# A nanobody on the helices and strands of a transcriptional regulator

The surface covered by this nanobody had two parts. On one side, helices of the target, a transcriptional regulator, displayed tyrosines among acidic residues. On the other, strands offered polar side chains and backbone groups available for hydrogen bonding.

Target sequence: MQDLAELTTTTQSPPAPPSEMARSAEAAAAYLKTLAHEGRLMILCHLGSGEKSVGELENLLEIRQAAVSQMLARLREEGLVTTRREGKTIFYSLADENTYEVIGLLYRLFCSPEGKDTTRTSC

Starting nanobody: DVQLVESGGGLVQPGGSLRLSCAASGFTSSINSMGWFRQAPGKEREFIGAIFIKSDFPWYAYSEKGRFTISRDNSKNTLYLQMNSLRPEDTAVYYCAARYLIPDTGDYDYYWGQGTLVTVSS

The two are predicted to dock like this:
Amino acid sequence: MQDLAELTTTTQSPPAPPSEMARSAEAAAAYLKTLAHEGRLMILCHLGSGEKSVGELENLLEIRQAAVSQMLARLREEGLVTTRREGKTIFYSLADENTYEVIGLLYRLFCSPEGKDTTRTSC
Amino acid sequence: DVQLVESGGGLVQPGGSLRLSCAASGFTSSINSMGWFRQAPGKEREFIGAIFIKSDFPWYAYSEKGRFTISRDNSKNTLYLQMNSLRPEDTAVYYCAARYLIPDTGDYDYYWGQGTLVTVSS
Repeated sequence: MQDLAELTTTTQSPPAPPSEMARSAEAAAAYLKTLAHEGRLMILCHLGSGEKSVGELENLLEIRQAAVSQMLARLREEGLVTTRREGKTIFYSLADENTYEVIGLLYRLFCSPEGKDTTRTSC
Repeated sequence: DVQLVESGGGLVQPGGSLRLSCAASGFTSSINSMGWFRQAPGKEREFIGAIFIKSDFPWYAYSEKGRFTISRDNSKNTLYLQMNSLRPEDTAVYYCAARYLIPDTGDYDYYWGQGTLVTVSS
């Protein structure tokens, strides 16, 4: 007598439950909401060129340290950046490849290759 | 123990090409990427790019100008940096690095190779 599972398992995966799809959509929306801020996008773009300290980001953005720190705290809370300590200095970098991929895509879509003589356009 | 050994550095004329290699061993599951950095005399260390283990695609510093290509040979656990159209300002010590997540902290750090010198000069 054959197993009923063998007769029914040959063609397709079951669809995700509705609650699992809703939770995936909530997570994606939260991620996009975190990105929907010009200052936070500018920080992430600069971090795409390597780790930076708060002081370096302050200089690059020409924004007060308190504002930069506040944006970094939000990015860290949402898991988009991570930290490394070296003496008194805290460096920030992009947390994972997903964030690199998303910011890299936005960079390619919206940053012009025209302007300065660079091939991968800087932020 | 994680070990990273760079090779392939040397003297090359402007406009030339060079391929660096990084032989890696002793990896743990906490390592999430391998990459290349460089440090020119009197300058801060500069990120060039990395391959994240999960995606297996190279990602370059957004400031990178498109002359460098990173690749990996999974069968040999070796990371490569192909450098083309070299200029005197590319003269630096080039470092292979493996990034790992520090358990229970949400922080990261690097394992570093000893570096290989690239000199671009006529």

Numbering ran sequentially along each chain, without an antibody scheme. The nanobody's second binding loop, CDR2, lay by target E97 and Y100, while its third, CDR3, met the target strand around T83. All structures and binding effects here were computed, and it would take experiments to confirm them.

## 1. Y108->L

Leucine replaced Y108 in CDR3. The tyrosine had hydrogen-bonded to target E51, rested against T82, T83, R84 and S93, and paired its backbone with that of T83. The mutant scored below the start. It could not be placed reliably on the target, perhaps because leucine lacked the reach and polar tip that suited this polar surface.

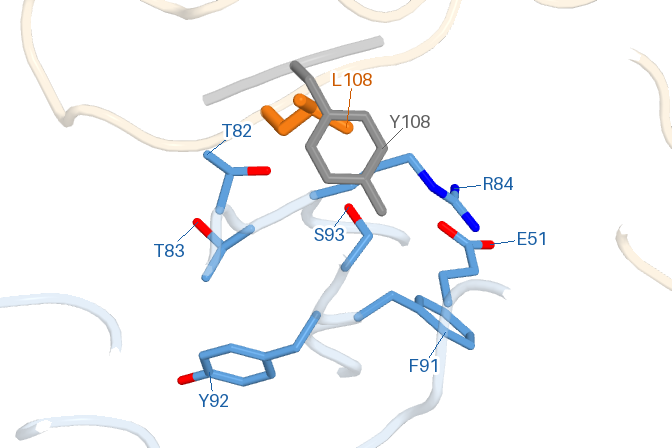
Y108->L is shown near target E51, T83, R84 and S93, with the old side chain gray, the new one orange and target residues blue. Each close-up shows one of several predicted models, with close polar atoms joined by dashes; the description keeps to bonds found in a majority of the models.

## 2. W59->K

In CDR2, W59, which lay against target Y100, became lysine. By the score this was inferior to the start, and its binding arrangement was uncertain. A flexible, charged chain probably could not cover the target tyrosine as a broad ring had.

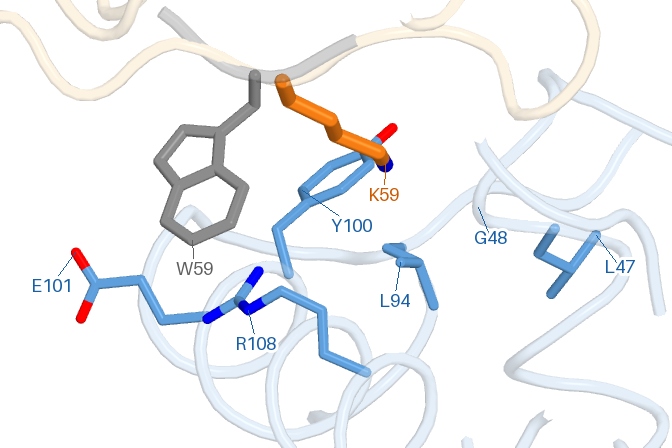
W59->K is shown with target G48, Y100 and E101.

## 3. D107->H

CDR3's D107 formed a salt bridge with target R76 and a hydrogen bond with T83. With histidine there, the mutant scored below the start. No dependable complex emerged, but a mostly neutral histidine would likely have lost the attraction to arginine.

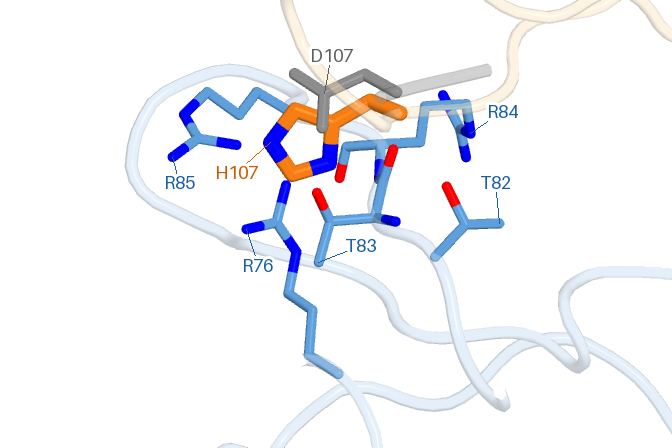
D107->H appears beside target R76 and T83.

## 4. K54->L

This change put leucine at K54, a CDR2 residue that only grazed target E97. The result was inferior by the score, so the start remained the running best. The mutant's placement was unresolved. Opposite charges attract without close contact, so the lysine may have helped near this acidic patch.

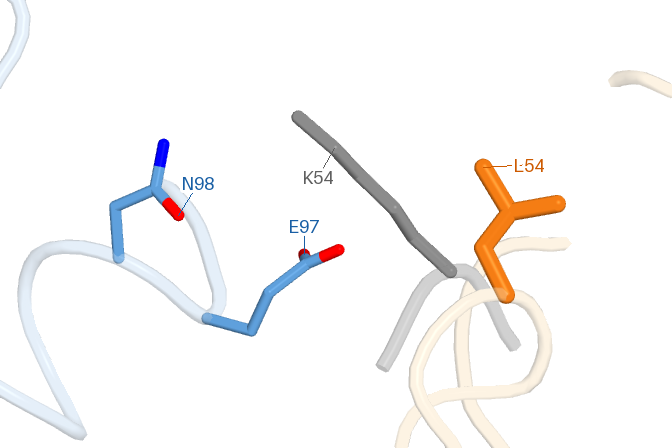
K54->L is drawn with target E97 and N98.

## 5. D56->G

D56 in CDR2, which had no persistent target contact, became glycine. This mutant scored above the start and became the running best. Glycine made no lasting contact either, but binder Y108 gained packing against target A95 and a hydrogen bond to its backbone. Removing a negative charge near an acidic surface, or letting the loop bend more freely, may have helped indirectly.

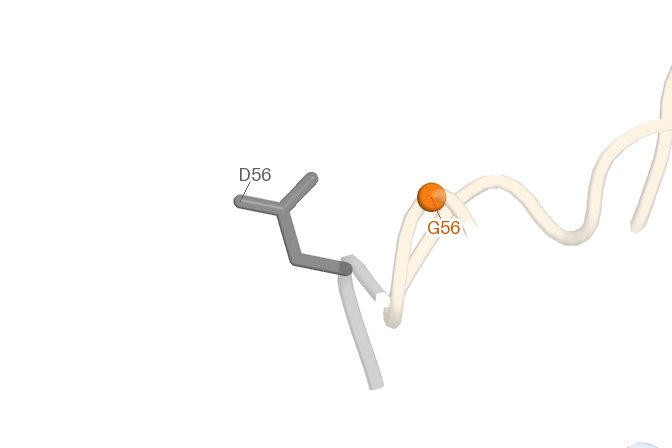
D56->G is shown with no target residue close enough to draw.

## 6. S55->V

With G56 carried forward, valine replaced the neighbouring S55, which hydrogen-bonded to target E97. The mutant scored far below the running best and had no convincing fit. Valine had no hydroxyl to offer the glutamate, and its branched shape may also have crowded the loop.

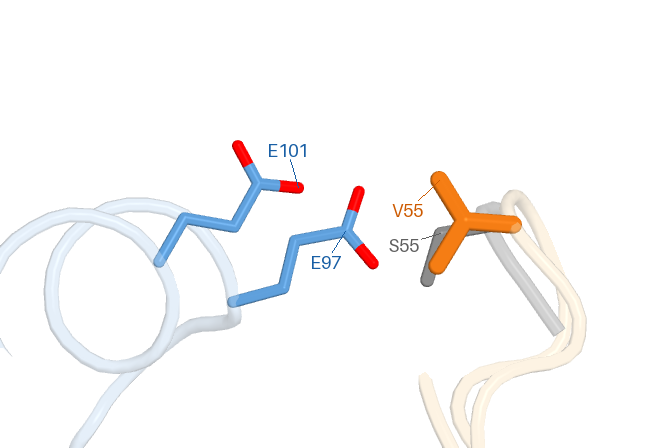
S55->V appears with target E97 and E101.

## 7. Y108->F

In the running best, binder Y108 touched target T82 and A95 and hydrogen-bonded to the A95 backbone. The change to phenylalanine was far inferior by the score, leaving no trustworthy model of the contacts. Since only the hydroxyl had been removed, the result suggested that a ring alone was insufficient here.

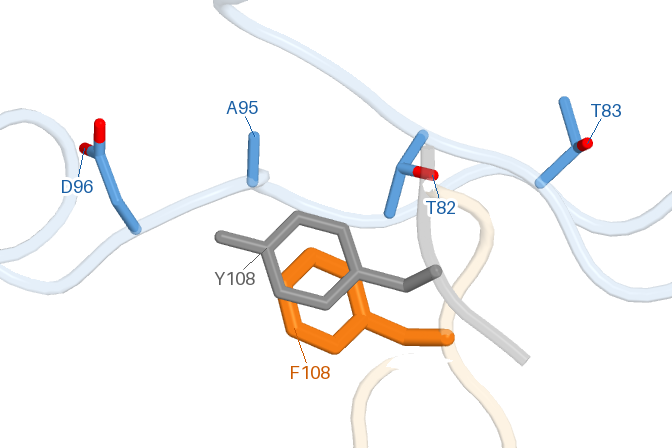
Y108->F is shown near target T82 and A95.

## 8. K54->I

Isoleucine took the place of CDR2's K54, still in faint contact with target E97. This scored far below the running best, with no settled position on the target. Both hydrophobic replacements had now lost ground, consistent with a useful positive charge beside the target's acids.

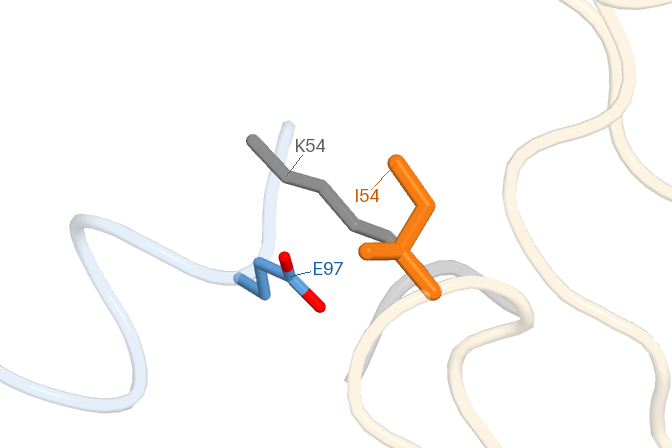
K54->I is drawn beside target E97.

## 9. R99->S

R99 in CDR3 hydrogen-bonded to target S93 and to the backbone of L94 and A95. Changing it to serine gave a mutant far inferior to the running best by the score. Its contacts could not be assigned, though serine was presumably too short to span those partners.

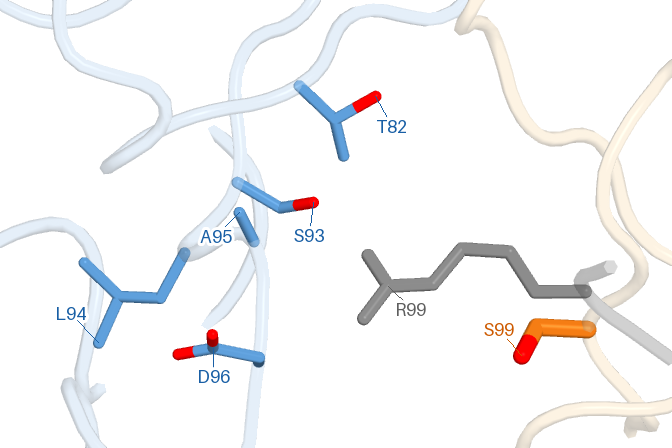
R99->S appears with target S93, L94 and A95.

## 10. R99->I

The same arginine, with its bonds to target S93, L94 and A95, was changed to isoleucine. The mutant scored far below the running best and lacked a reliable docking arrangement. Neither a small polar group nor hydrophobic bulk had substituted, suggesting a need for both length and hydrogen-bond donors.

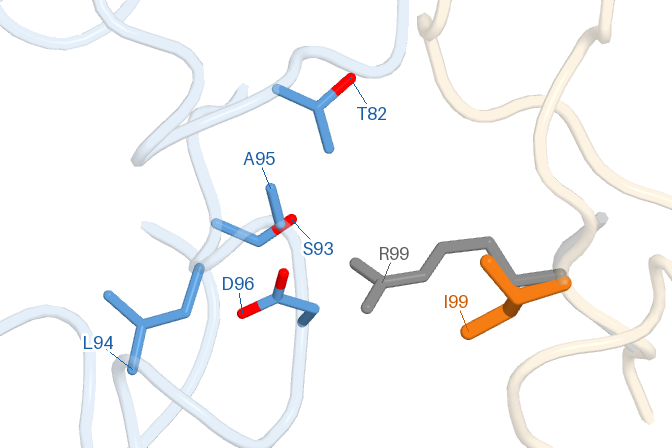
R99->I is shown among target T82, S93, L94 and A95.

## 11. Y110->R

CDR3's Y110, which leaned against target R84, became arginine. By the score, the running best was far superior. The mutant's orientation remained unclear. An aromatic face can sit favorably against arginine, whereas a second positive charge may have repelled it.

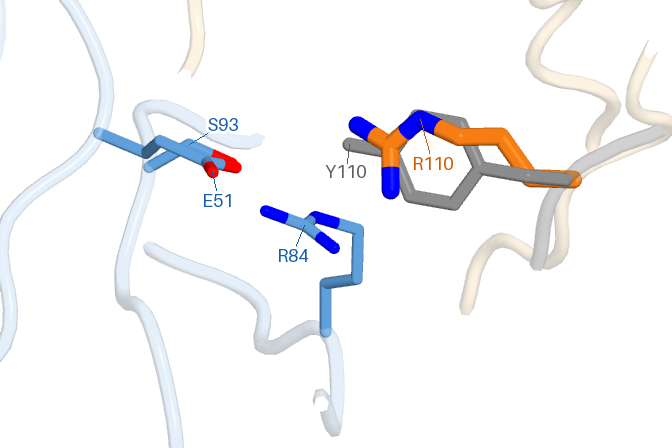
Y110->R is drawn with target E51, R84 and S93.

## 12. F52->K

Lysine replaced F52, the CDR2 ring nestled against target D96, E97 and Y100. This mutant scored far below the running best, and no well-defined complex was predicted. Despite the nearby acids, a positive charge apparently could not make up for the ring's packing.

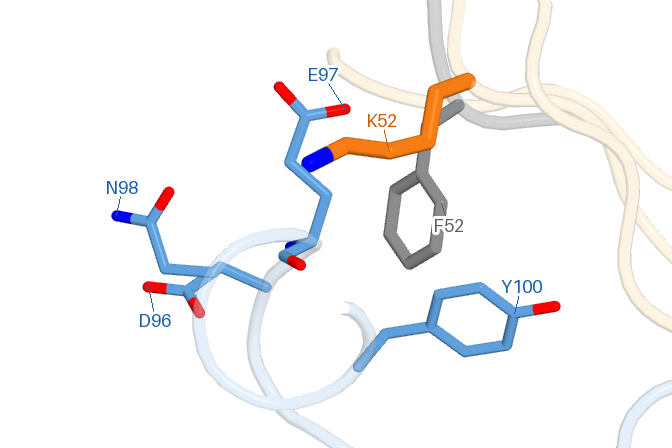
F52->K appears beside target D96, E97 and Y100.

## 13. Y108->L

Leucine was tried again at binder position 108, now with G56 present and the tyrosine contacting target T82 and A95. It was far inferior to the running best by the score, with uncertain placement. Like phenylalanine, leucine lacked the hydroxyl, a plausible common cause.

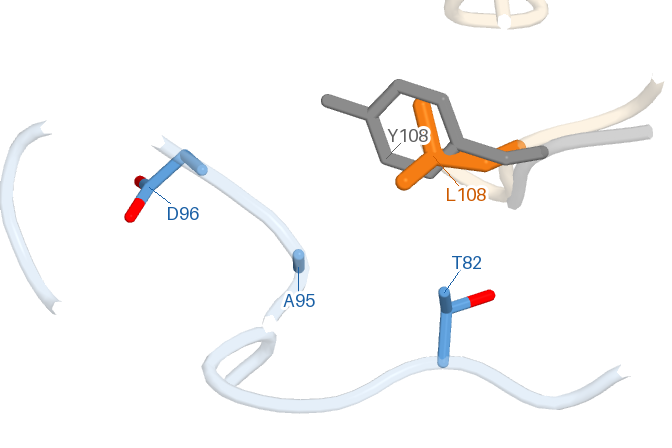
Y108->L is shown with target T82, A95 and D96.

## 14. F52->M

Binder F52, in contact with target D96, E97 and Y100, was changed to methionine. The mutant scored far below the running best and yielded no credible interface. Together with the lysine result, this suggested that the site preferred a flat, rigid ring to a flexible chain, even a hydrophobic one.

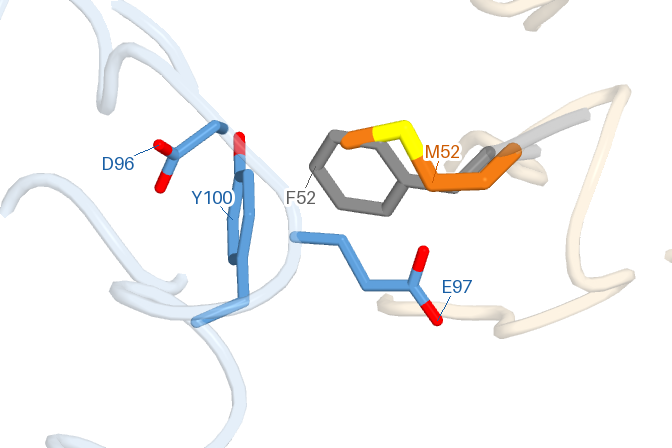
F52->M is drawn near target D96, E97 and Y100.

## 15. P58->I

P58 in CDR2, which just brushed target Y100, became isoleucine. This mutant scored far above the running best and took its place.

I58 had no consistent target contact, but the nanobody shifted. Its F57 now met target E97, and its framework F47 met target S49. Binder E44 and R45 left target E86, and E44 also lost a hydrogen bond to target T89 and approached the like-charged E56. Releasing proline's backbone constraint may have let CDR2 settle better, although these mixed contacts did not fully explain the gain.

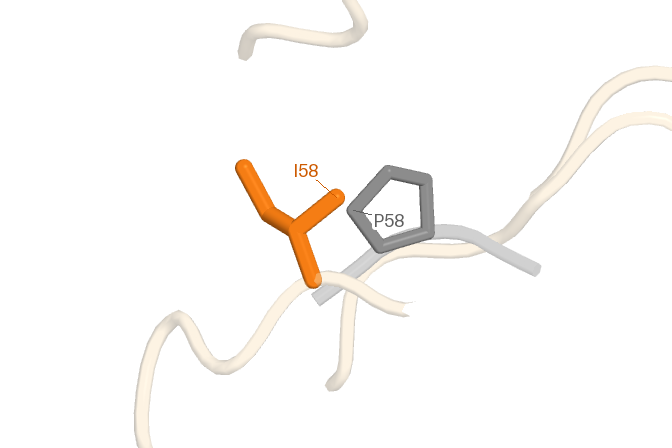
P58->I is shown with no target residue within drawing distance.

## 16. S55->Y

On the design carrying G56 and I58, tyrosine replaced binder S55, still hydrogen-bonded to target E97. The score put this mutant far below the running best, and its binding geometry was undetermined. Tyrosine had a hydroxyl but held it much farther out, so this position seemed to need a donor that was also small.

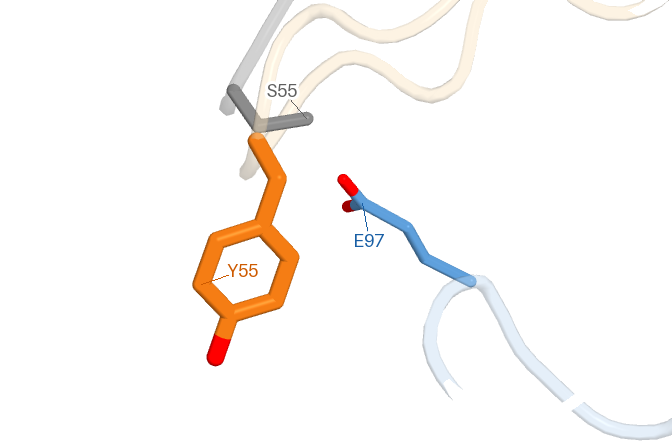
S55->Y appears next to target E97.

## 17. G106->Y

G106 in CDR3, whose backbone hydrogen-bonded to target T82, became tyrosine. The mutant was far inferior to the running best by the score. Y106 only skimmed target R76, T82 and T83, and the backbone bond was gone, although binder R99 gained a hydrogen bond to T82. Glycine had probably allowed a close approach that the larger residue prevented.

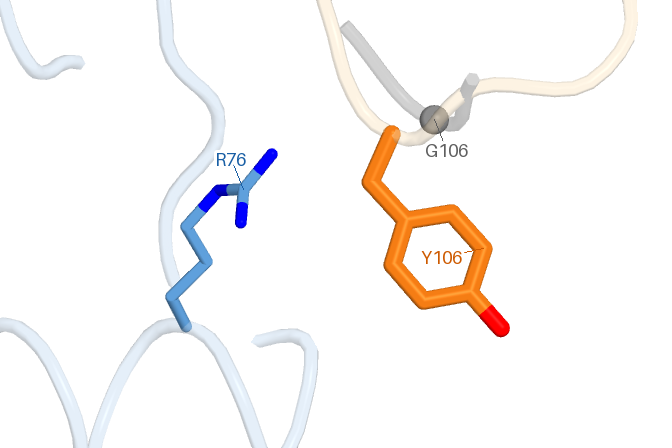
G106->Y is drawn with target R76.

## 18. L101->R

Arginine replaced L101, a CDR3 residue with no regular partner on the target. This mutant was superior to the running best by the score and was kept. R101 found no stable partner either, so contacts did not explain the result. Longer-range attraction to the target's acidic residues was one possibility.

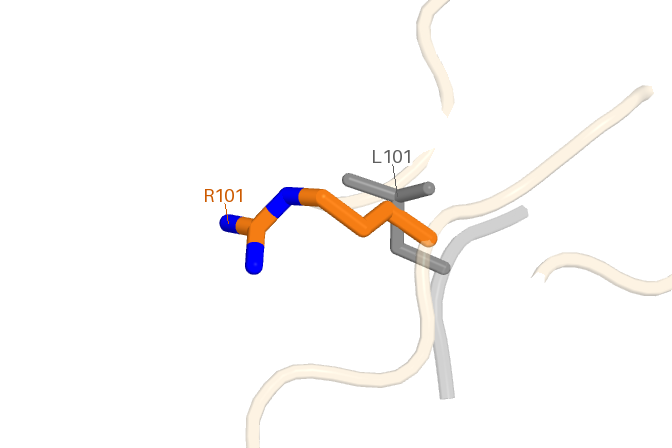
L101->R is shown without target residues, none being near enough to draw.

## What this target wanted from a binder

The best design of the series combined D56->G, P58->I and L101->R, and it scored far above the start.

Its sequence was: DVQLVESGGGLVQPGGSLRLSCAASGFTSSINSMGWFRQAPGKEREFIGAIFIKSGFIWYAYSEKGRFTISRDNSKNTLYLQMNSLRPEDTAVYYCAARYRIPDTGDYDYYWGQGTLVTVSS

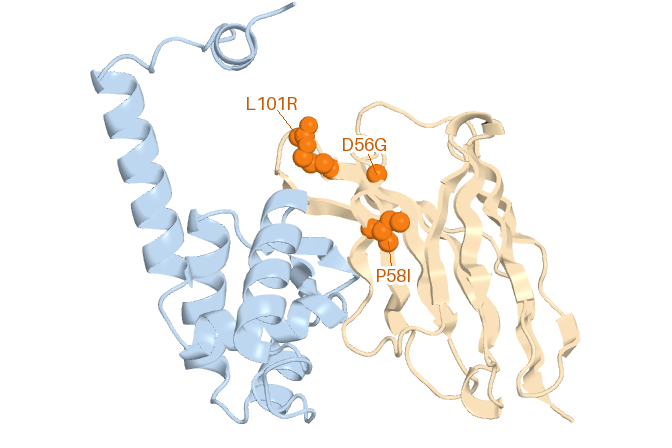
The whole final complex is shown with the target pale blue, the binder pale orange and the side chains that differ from the start as orange spheres.

Along the target's strands, the predictions favored precise polar contacts from CDR3. They called for tyrosine at binder position 108, which in the confidently modelled final complex hydrogen-bonded to target E51 and paired with the T83 backbone. They also favored a long donor, R99, reaching target S93 and L94, an acid, D107, opposite target R76, a ring, Y110, against target R84, and glycine at 106 beside target T82.

On the helical side, the predictions favored aromatic residues at binder positions 52 and 59 around target Y100, with the small hydroxyl of S55 and the positive charge of K54 near target E97. Binder F47, F57, A61 and Y62 extended the modelled contact surface but were never varied.

The changes to avoid, by these predictions, were those that traded interface rings for flexible chains, removed hydrogen-bonding groups or complementary charges, or added bulk at binder positions 55 and 106. The favored changes all lay at loop positions without lasting target contacts, where loop shape and charge may have improved predicted binding while the contacting side chains were preserved.